# Side-chain replacements in a minibinder against ParA

The target was the plasmid partitioning protein ParA from Pseudomonas.

Target sequence: MDTFLLSGGNVLVRLEPSAGTIFNRNIFAVSMAGEVLWQIDESSHGTQADKPFMSLYRDENDQVVVGCWNGVTYAVDVENGKIRVIQFDR

Starting minibinder sequence: HLSKKERKKIKSTIDMIEKIVNKFEKIYKNKSFSSSGPGSPLIMRIKAAAAIAILSFAEKEAKGDKELEKKAKKLRKKAKKLFKLFEKIVNQ

Modelled complex:
Amino acid sequence: MDTFLLSGGNVLVRLEPSAGTIFNRNIFAVSMAGEVLWQIDESSHGTQADKPFMSLYRDENDQVVVGCWNGVTYAVDVENGKIRVIQFDR
Amino acid sequence: HLSKKERKKIKSTIDMIEKIVNKFEKIYKNKSFSSSGPGSPLIMRIKAAAAIAILSFAEKEAKGDKELEKKAKKLRKKAKKLFKLFEKIVNQ
Repeated sequence: MDTFLLSGGNVLVRLEPSAGTIFNRNIFAVSMAGEVLWQIDESSHGTQADKPFMSLYRDENDQVVVGCWNGVTYAVDVENGKIRVIQFDR
Repeated sequence: HLSKKERKKIKSTIDMIEKIVNKFEKIYKNKSFSSSGPGSPLIMRIKAAAAIAILSFAEKEAKGDKELEKKAKKLRKKAKKLFKLFEKIVNQ
């Protein structure tokens, strides 16, 4: 499990999928009041069925970034959980 | 050292999260989960994870105030236990 506290007090939570399950939309935003605000969009890249997000961090440009098992890195819109490609890894 | 205003803010955050964590504990003990929505084991697990993060931040901000730091740490440990318990339910 990873957590990321945003400056407004909201928290991003990344859950590790259980072994043998597919749980690709494994990041959630939670308010300080404990309400779930959004669930991350699923990656549309690659042919893998099992492609959860494996990392969650702030990059050198102060963007909130997620790495996917399919080798793609995305910026996350913290207001709604939409993702945008910023890098294709090998 | 915390100012009086800073201490009041941190204490208020800790006290609010204490109420939330105690509610999660009651839901677990009473087995009063819903099958979906905000009372489901998955959502309760996510909420417990968020509480851990907020309490970790409050513990850091309370550095130098033994009473607040100790309370935040104790609640964070309780939230961690609840996260693991809800995780077991989700994985059944």

All structures and binding outcomes described here came from computation rather than experimental measurement.

## K47V

The first mutant replaced K47, a helix 2 residue of the binder that lay against target G34, with valine. K47V was best regarded as a large upgrade to predicted binding, and the mutant became the parent, the design on which further replacements were made. V47 kept the contact with G34, and binder T13 now reached target M32. A compact nonpolar side chain probably suited this glycine-containing loop better than a long, charged one.

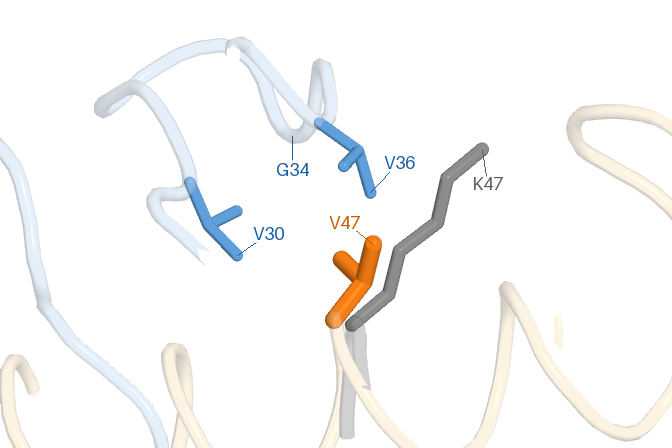
Close-up of K47V, with the old side chain in gray, the new one in orange and target residues V30, G34 and V36 in blue. In every panel, a dashed line is a polar contact in that particular model; a bond that most other predictions lack is treated as absent in the text.

## A50K

Binder A50, in helix 2, rested on target V11 and V30 and was changed to lysine. Modeling suggested that the binder lost much of its affinity upon A50K, and the parent was kept. The mutant could not be placed reliably on the target. A likely reason was the cost of burying a charge against two nonpolar strand residues.

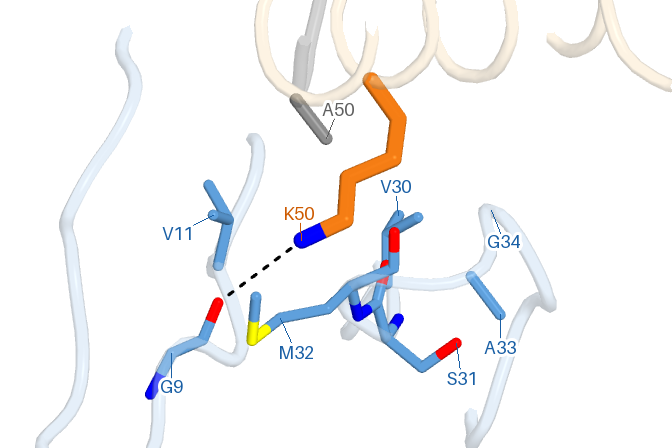
A50K shown with target G9, V11 and the stretch from V30 to G34.

## T13I/I43V/R45M

This mutant altered T13 in helix 1, which touched target M32, and I43 and R45 in helix 2, which touched target V36 and L15, respectively. According to the model, the combination greatly weakened the interface, and it was set aside. I13 and M45 kept the same partners, whereas V43 only grazed V36. Shortening residue 43 may have loosened the packing, but the three effects could not be separated.

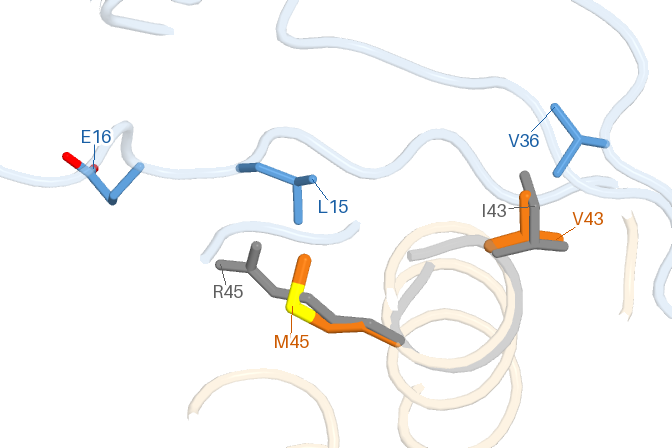
R45M and I43V shown with target L15, E16 and V36.

## M16W/I46D/V47T

Before these replacements, binder M16 in helix 1 contacted target M32 and A33, while in helix 2, I46 lay on target L15 and F28, and V47 on target G34. With M16W/I46D/V47T, the binder was predicted to grip the target far less well, so the parent stood. No dependable binding arrangement emerged. An aspartate facing leucine and phenylalanine was a plausible cause, although either of the other changes could have contributed.

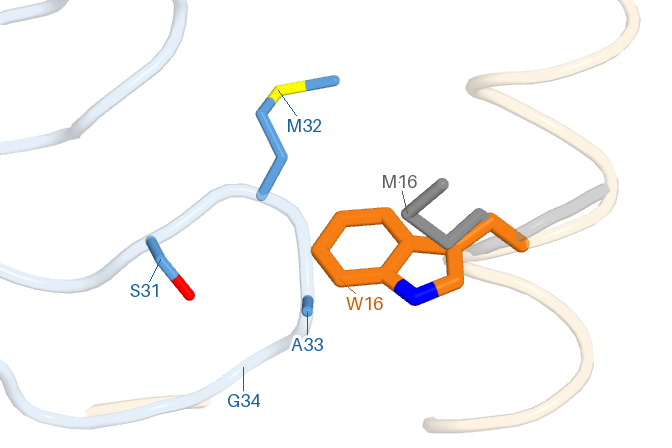
M16W laid onto the earlier design's pose, with target S31, M32, A33 and G34.

## M16F

Binder M16, in contact with target M32 and A33, was next replaced on its own by phenylalanine. The M16F mutant was expected to bind far less avidly than the parent and was not retained. F16 touched A33 but no longer M32. A rigid aromatic ring may have fitted this loop less readily than a flexible aliphatic chain.

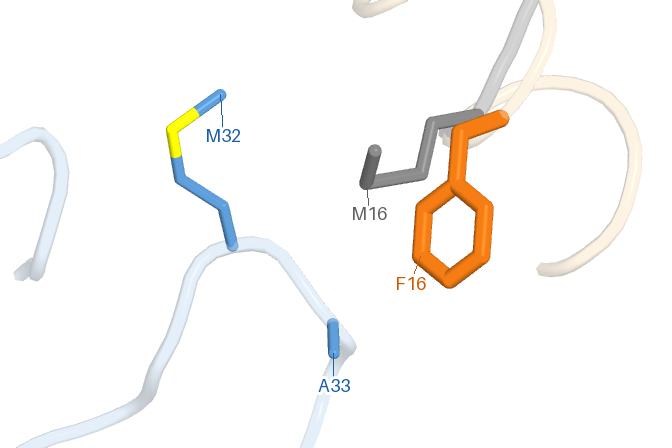
M16F beside target M32 and A33.

## A51L

Leucine replaced A51, a helix 2 residue with no consistent target contact. In predicted binding, A51L amounted to a neutral replacement, and the parent was unchanged. L51 likewise found no lasting partner, so its extra nonpolar surface presumably lay outside the interface.

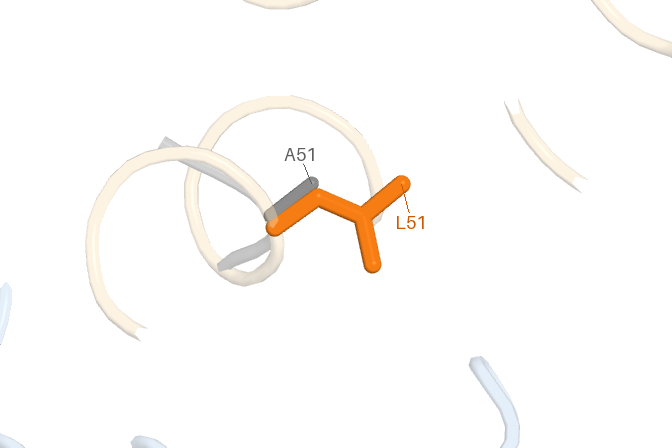
A51L, with no target residue near enough to be drawn.

## F83V

In helix 3, binder F83 lay against target M1 and L15 and was reduced to valine. Modeling indicated that the binder retained about the same affinity, and F83V was not carried forward. V83 touched only M1. Elsewhere, binder I46 gained target V13, binder R45 lost target L15, and binder A53 exchanged target T3 for V11. The aromatic ring appeared dispensable, perhaps because helix 2 adjusted its packing.

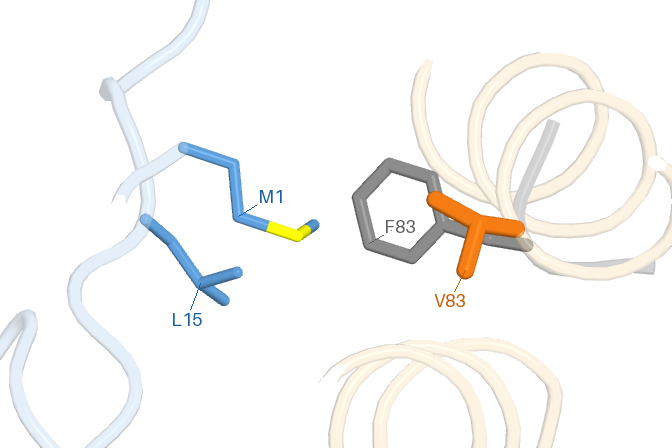
F83V beside target M1 and L15.

## A53E

Binder A53, which met target T3 from helix 2, was replaced by glutamate. In the model, A53E left the strength of the interface essentially intact, and alanine was kept. E53 formed a hydrogen bond to T3 and lay against target T3, L5 and V11. The benefit of these contacts may have been offset by partly removing a carboxylate from water.

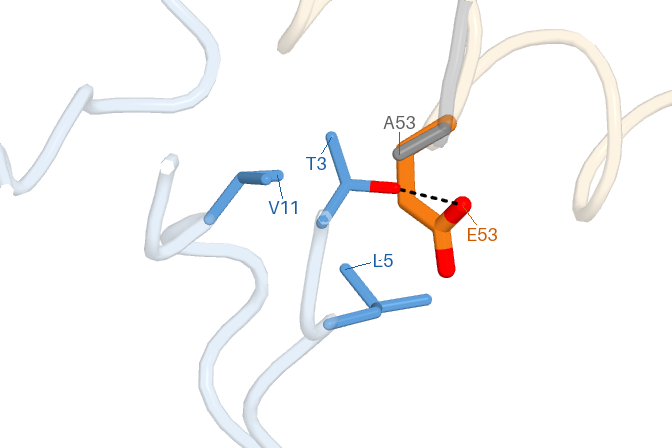
A53E shown with target T3, L5 and V11.

## F83E

Glutamate was then placed at binder position 83, where phenylalanine contacted target M1 and L15. With F83E, the binder was predicted to grip the target better, and this mutant became the parent, carrying K47V with it. E83 touched only M1, binder I46 gained target V13, and binder R45 lost its packing against target L15. The same changes had accompanied the neutral F83V, so the contacts did not explain the gain. Glutamate may simply have suited a partly exposed position.

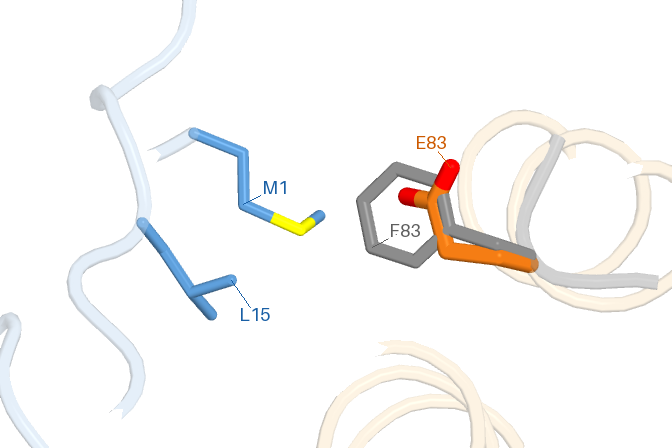
F83E beside target M1 and L15.

## A53V

In the new parent, A53 only brushed target T3 and V11, and it was replaced by valine. The A53V mutant was expected to bind less avidly than the parent and was dropped. V53 nevertheless made fuller contact with both residues. Since the larger glutamate had been tolerated in the previous parent, size alone was an unlikely cause; valine's branching next to the backbone, which helices accommodate poorly, was more plausible.

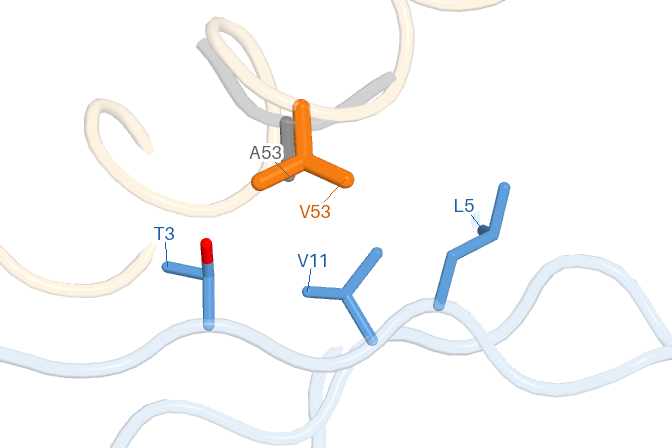
A53V shown with target T3, L5 and V11.

## R45H/A53S/E83D

This mutant changed binder R45, which lightly touched target M1 and L15, binder A53, which skimmed target T3 and V11, and binder E83, which rested on M1. Together the replacements represented a large downgrade to predicted binding, and none was kept. H45 lay against M1, S53 made only marginal contact with target T3, L5 and V11, and D83 scarcely reached M1. The shorter acid or a hydroxyl near nonpolar residues could have been costly, but no single cause was isolated.

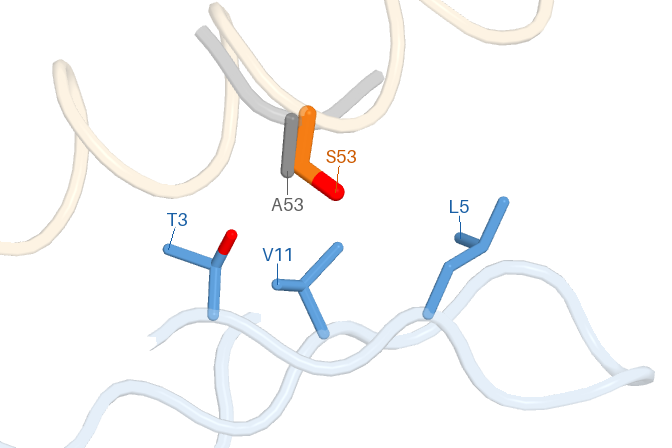
The A53S replacement with target T3, L5 and V11.

## I43Y

Tyrosine replaced binder I43, which sat against target V36. Modeling suggested that affinity was largely unchanged upon I43Y, and the parent remained in place. Y43 preserved the packing and added a hydrogen bond to the backbone of V36. That bond may have done little more than substitute for bonds to water.

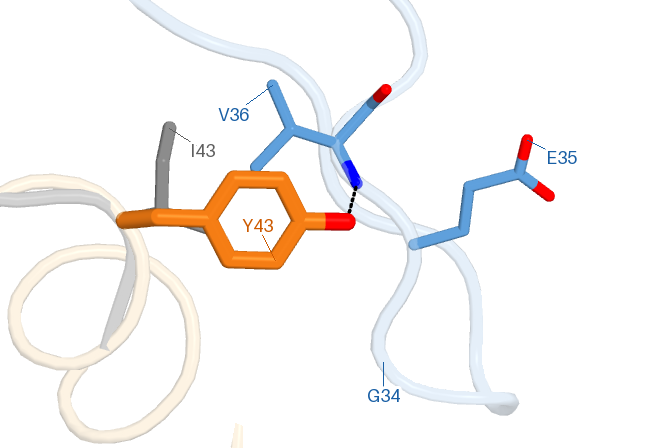
I43Y shown with target G34, E35 and V36.

## M16L

Binder M16, which in this parent lay against target A33, was changed to leucine. The model indicated that M16L left the interface about as strong as before, and methionine was retained. L16 made only glancing contact with target M32 and A33. Taken with M16F, this suggested that close packing here mattered less than avoiding a bulky ring.

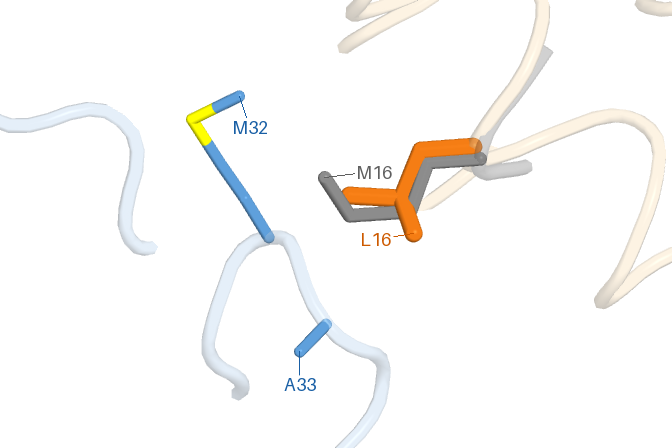
M16L beside target M32 and A33.

## R45I/I46V/A50F

Three helix 2 residues were replaced together: R45, which grazed target M1 and L15; I46, which contacted target V13, L15 and F28; and A50, which rested on target V11 and V30. With R45I/I46V/A50F, the modeled grip on the target was about the same, and the parent was kept.

The binder, however, shifted position. I45 met target L15, V46 met target F28 and V36, and F50 spread across target V11, V30, S31, M32 and G34. Binder A53 gained target F4, while binder E83 came near the similarly charged target D2. Binder T13, V47 and A49 lost target M32, G34 and M1, respectively. Position 50 could thus hold a large nonpolar residue in this setting, with the new packing perhaps balancing the losses.

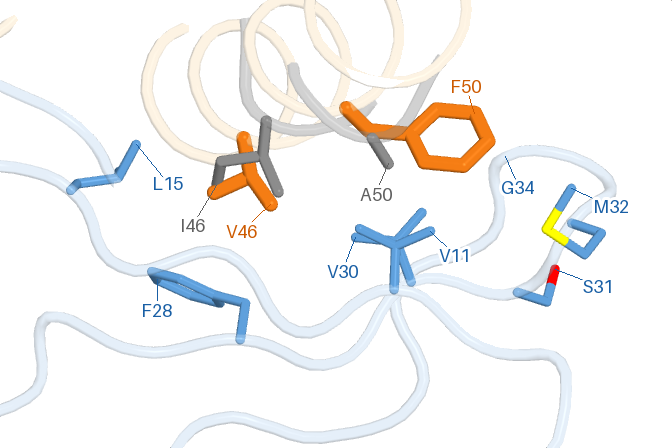
A50F and I46V shown with target V11, L15, F28, V30, S31, M32 and G34.

## E83K

The charge of binder E83, which lay against target M1, was reversed by replacement with lysine. The E83K mutant was predicted to bind far less avidly than the parent and was discarded. K83 formed a salt bridge with target D2, but the binder moved: its A53 gained target F4, while its A49 and F57 lost target M1 and L5. The new charge pair may have drawn the binder away from a better packed arrangement.

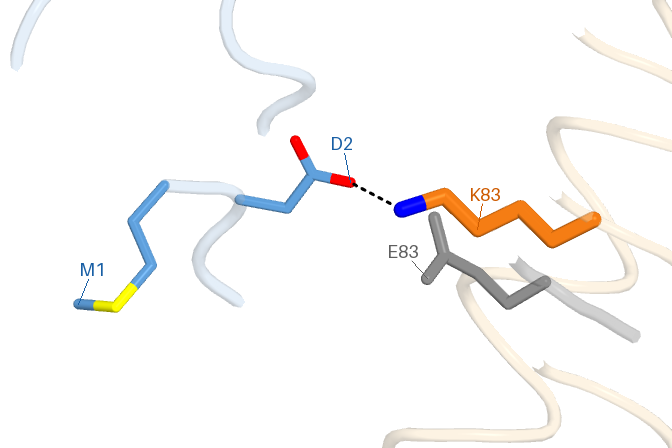
E83K beside target M1 and D2.

## V47H

Histidine replaced binder V47, the residue lying on target G34. V47H had to be counted as a large downgrade to computed binding, and valine stayed. H47 still touched G34 and formed a hydrogen bond to its backbone, but the binder was displaced. Its R45 now lay on target L15 and hydrogen-bonded to the backbone of target E16, and its A53 reached target F4. Meanwhile, binder T13, I43 and I46 lost target M32, V36 and V13, respectively. Like the original lysine, histidine was probably too large or too polar for this close approach.

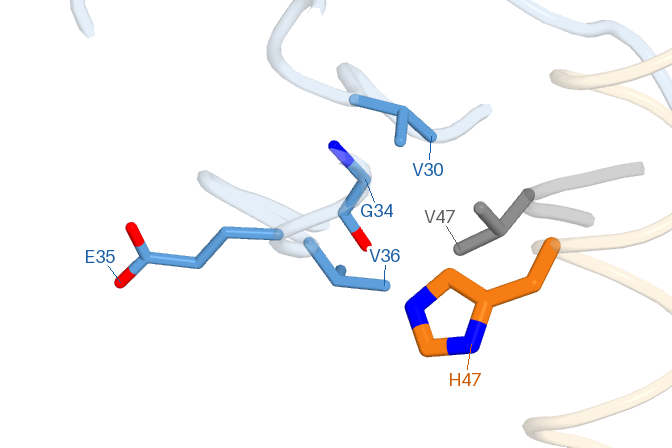
V47H shown with target V30, G34, E35 and V36.

## T13I/S32G/R45L

This mutant altered binder T13, which touched target M32, binder S32, a loop residue without a regular target partner, and binder R45, which brushed target M1 and L15. Modeling suggested a large loss of affinity, and the parent was retained. The complex was too uncertain for contacts to be assigned. T13I had now appeared in two unfavorable mutants, but both also replaced R45, so its own effect remained unresolved.

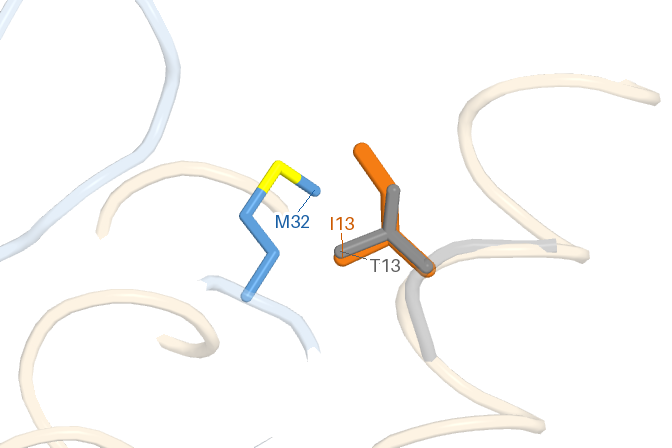
T13I laid onto the earlier design's pose, beside target M32.

## F24Y/I43Y/F57Q

Binder F24, in helix 1, had no persistent target contact, whereas I43 and F57, in helix 2, lay on target V36 and L5. According to the model, F24Y/I43Y/F57Q strengthened the interface, and all three replacements were kept. Y24 still lacked a steady partner, Y43 again touched V36 and hydrogen-bonded to its backbone, and Q57 maintained contact with L5. Because I43Y alone had been neutral in the same parent, the gain probably involved F24Y, F57Q or an interplay among the replacements. The contacts did not distinguish these possibilities.

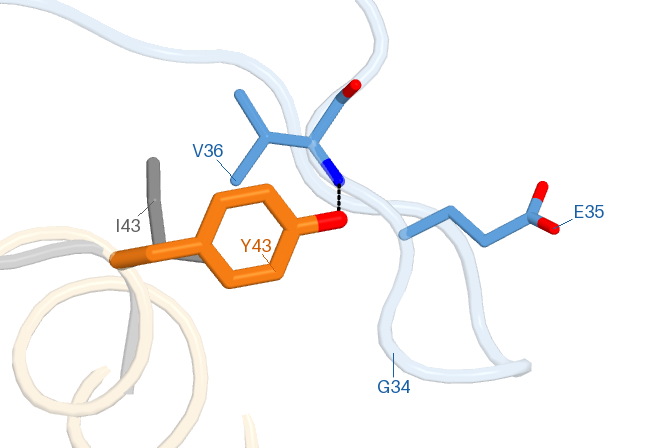
The I43Y replacement of the triple mutant, with target G34, E35 and V36.

## F24Y/I43Y/K47V/F57Q/F83E

The best design overall combined these five replacements. It was predicted to bind far better than the starting design, and its interface was modeled with confidence.

Final sequence: HLSKKERKKIKSTIDMIEKIVNKYEKIYKNKSFSSSGPGSPLYMRIVAAAAIAILSQAEKEAKGDKELEKKAKKLRKKAKKLEKLFEKIVNQ

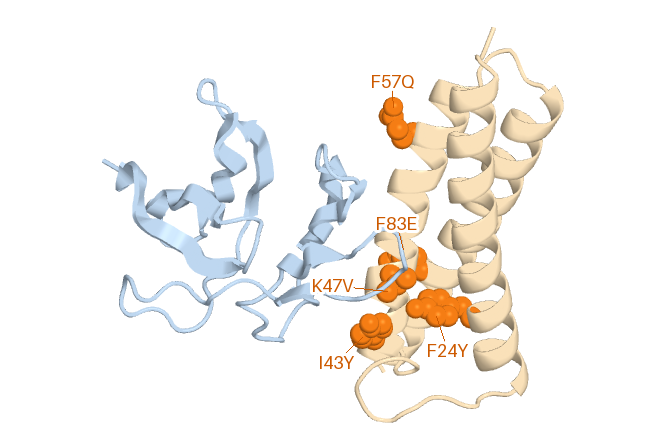
The whole final complex, with the target in pale blue, the binder in pale orange and the side chains that differ from the start as orange spheres.

The predictions favored a binder that laid a mostly nonpolar face of helix 2 across the strands and neighboring loops of ParA. Binder I46 covered target V13, L15 and F28, binder A49 met target M1 and V13, and binder A50 met target V11 and V30. Binder A53 and I54 touched target T3 and V11, respectively. Along this face, the predictions favored compact valine at 47 against target G34, and supported keeping an aliphatic residue at 46 and alanine at 50 and 53. Positions 49 and 54 were never varied.

Around that core, the predictions allowed more polarity. Position 43 accepted isoleucine or tyrosine against target V36, glutamine served at 57 against target L5, and glutamate was the preferred residue at 83 beside target M1. Methionine or leucine suited position 16 near target A33, and the unchanged binder N91 formed a hydrogen bond to target S18.

The predictions disfavored lysine at binder positions 47, 50 and 83, histidine at 47, phenylalanine at 16 and valine at 53. Aspartate at 46 and tryptophan at 16 were suspect, although tested only in combination. An added hydrogen bond or salt bridge was not enough to improve predicted binding, and where one came with a displaced binder, the predicted loss was large.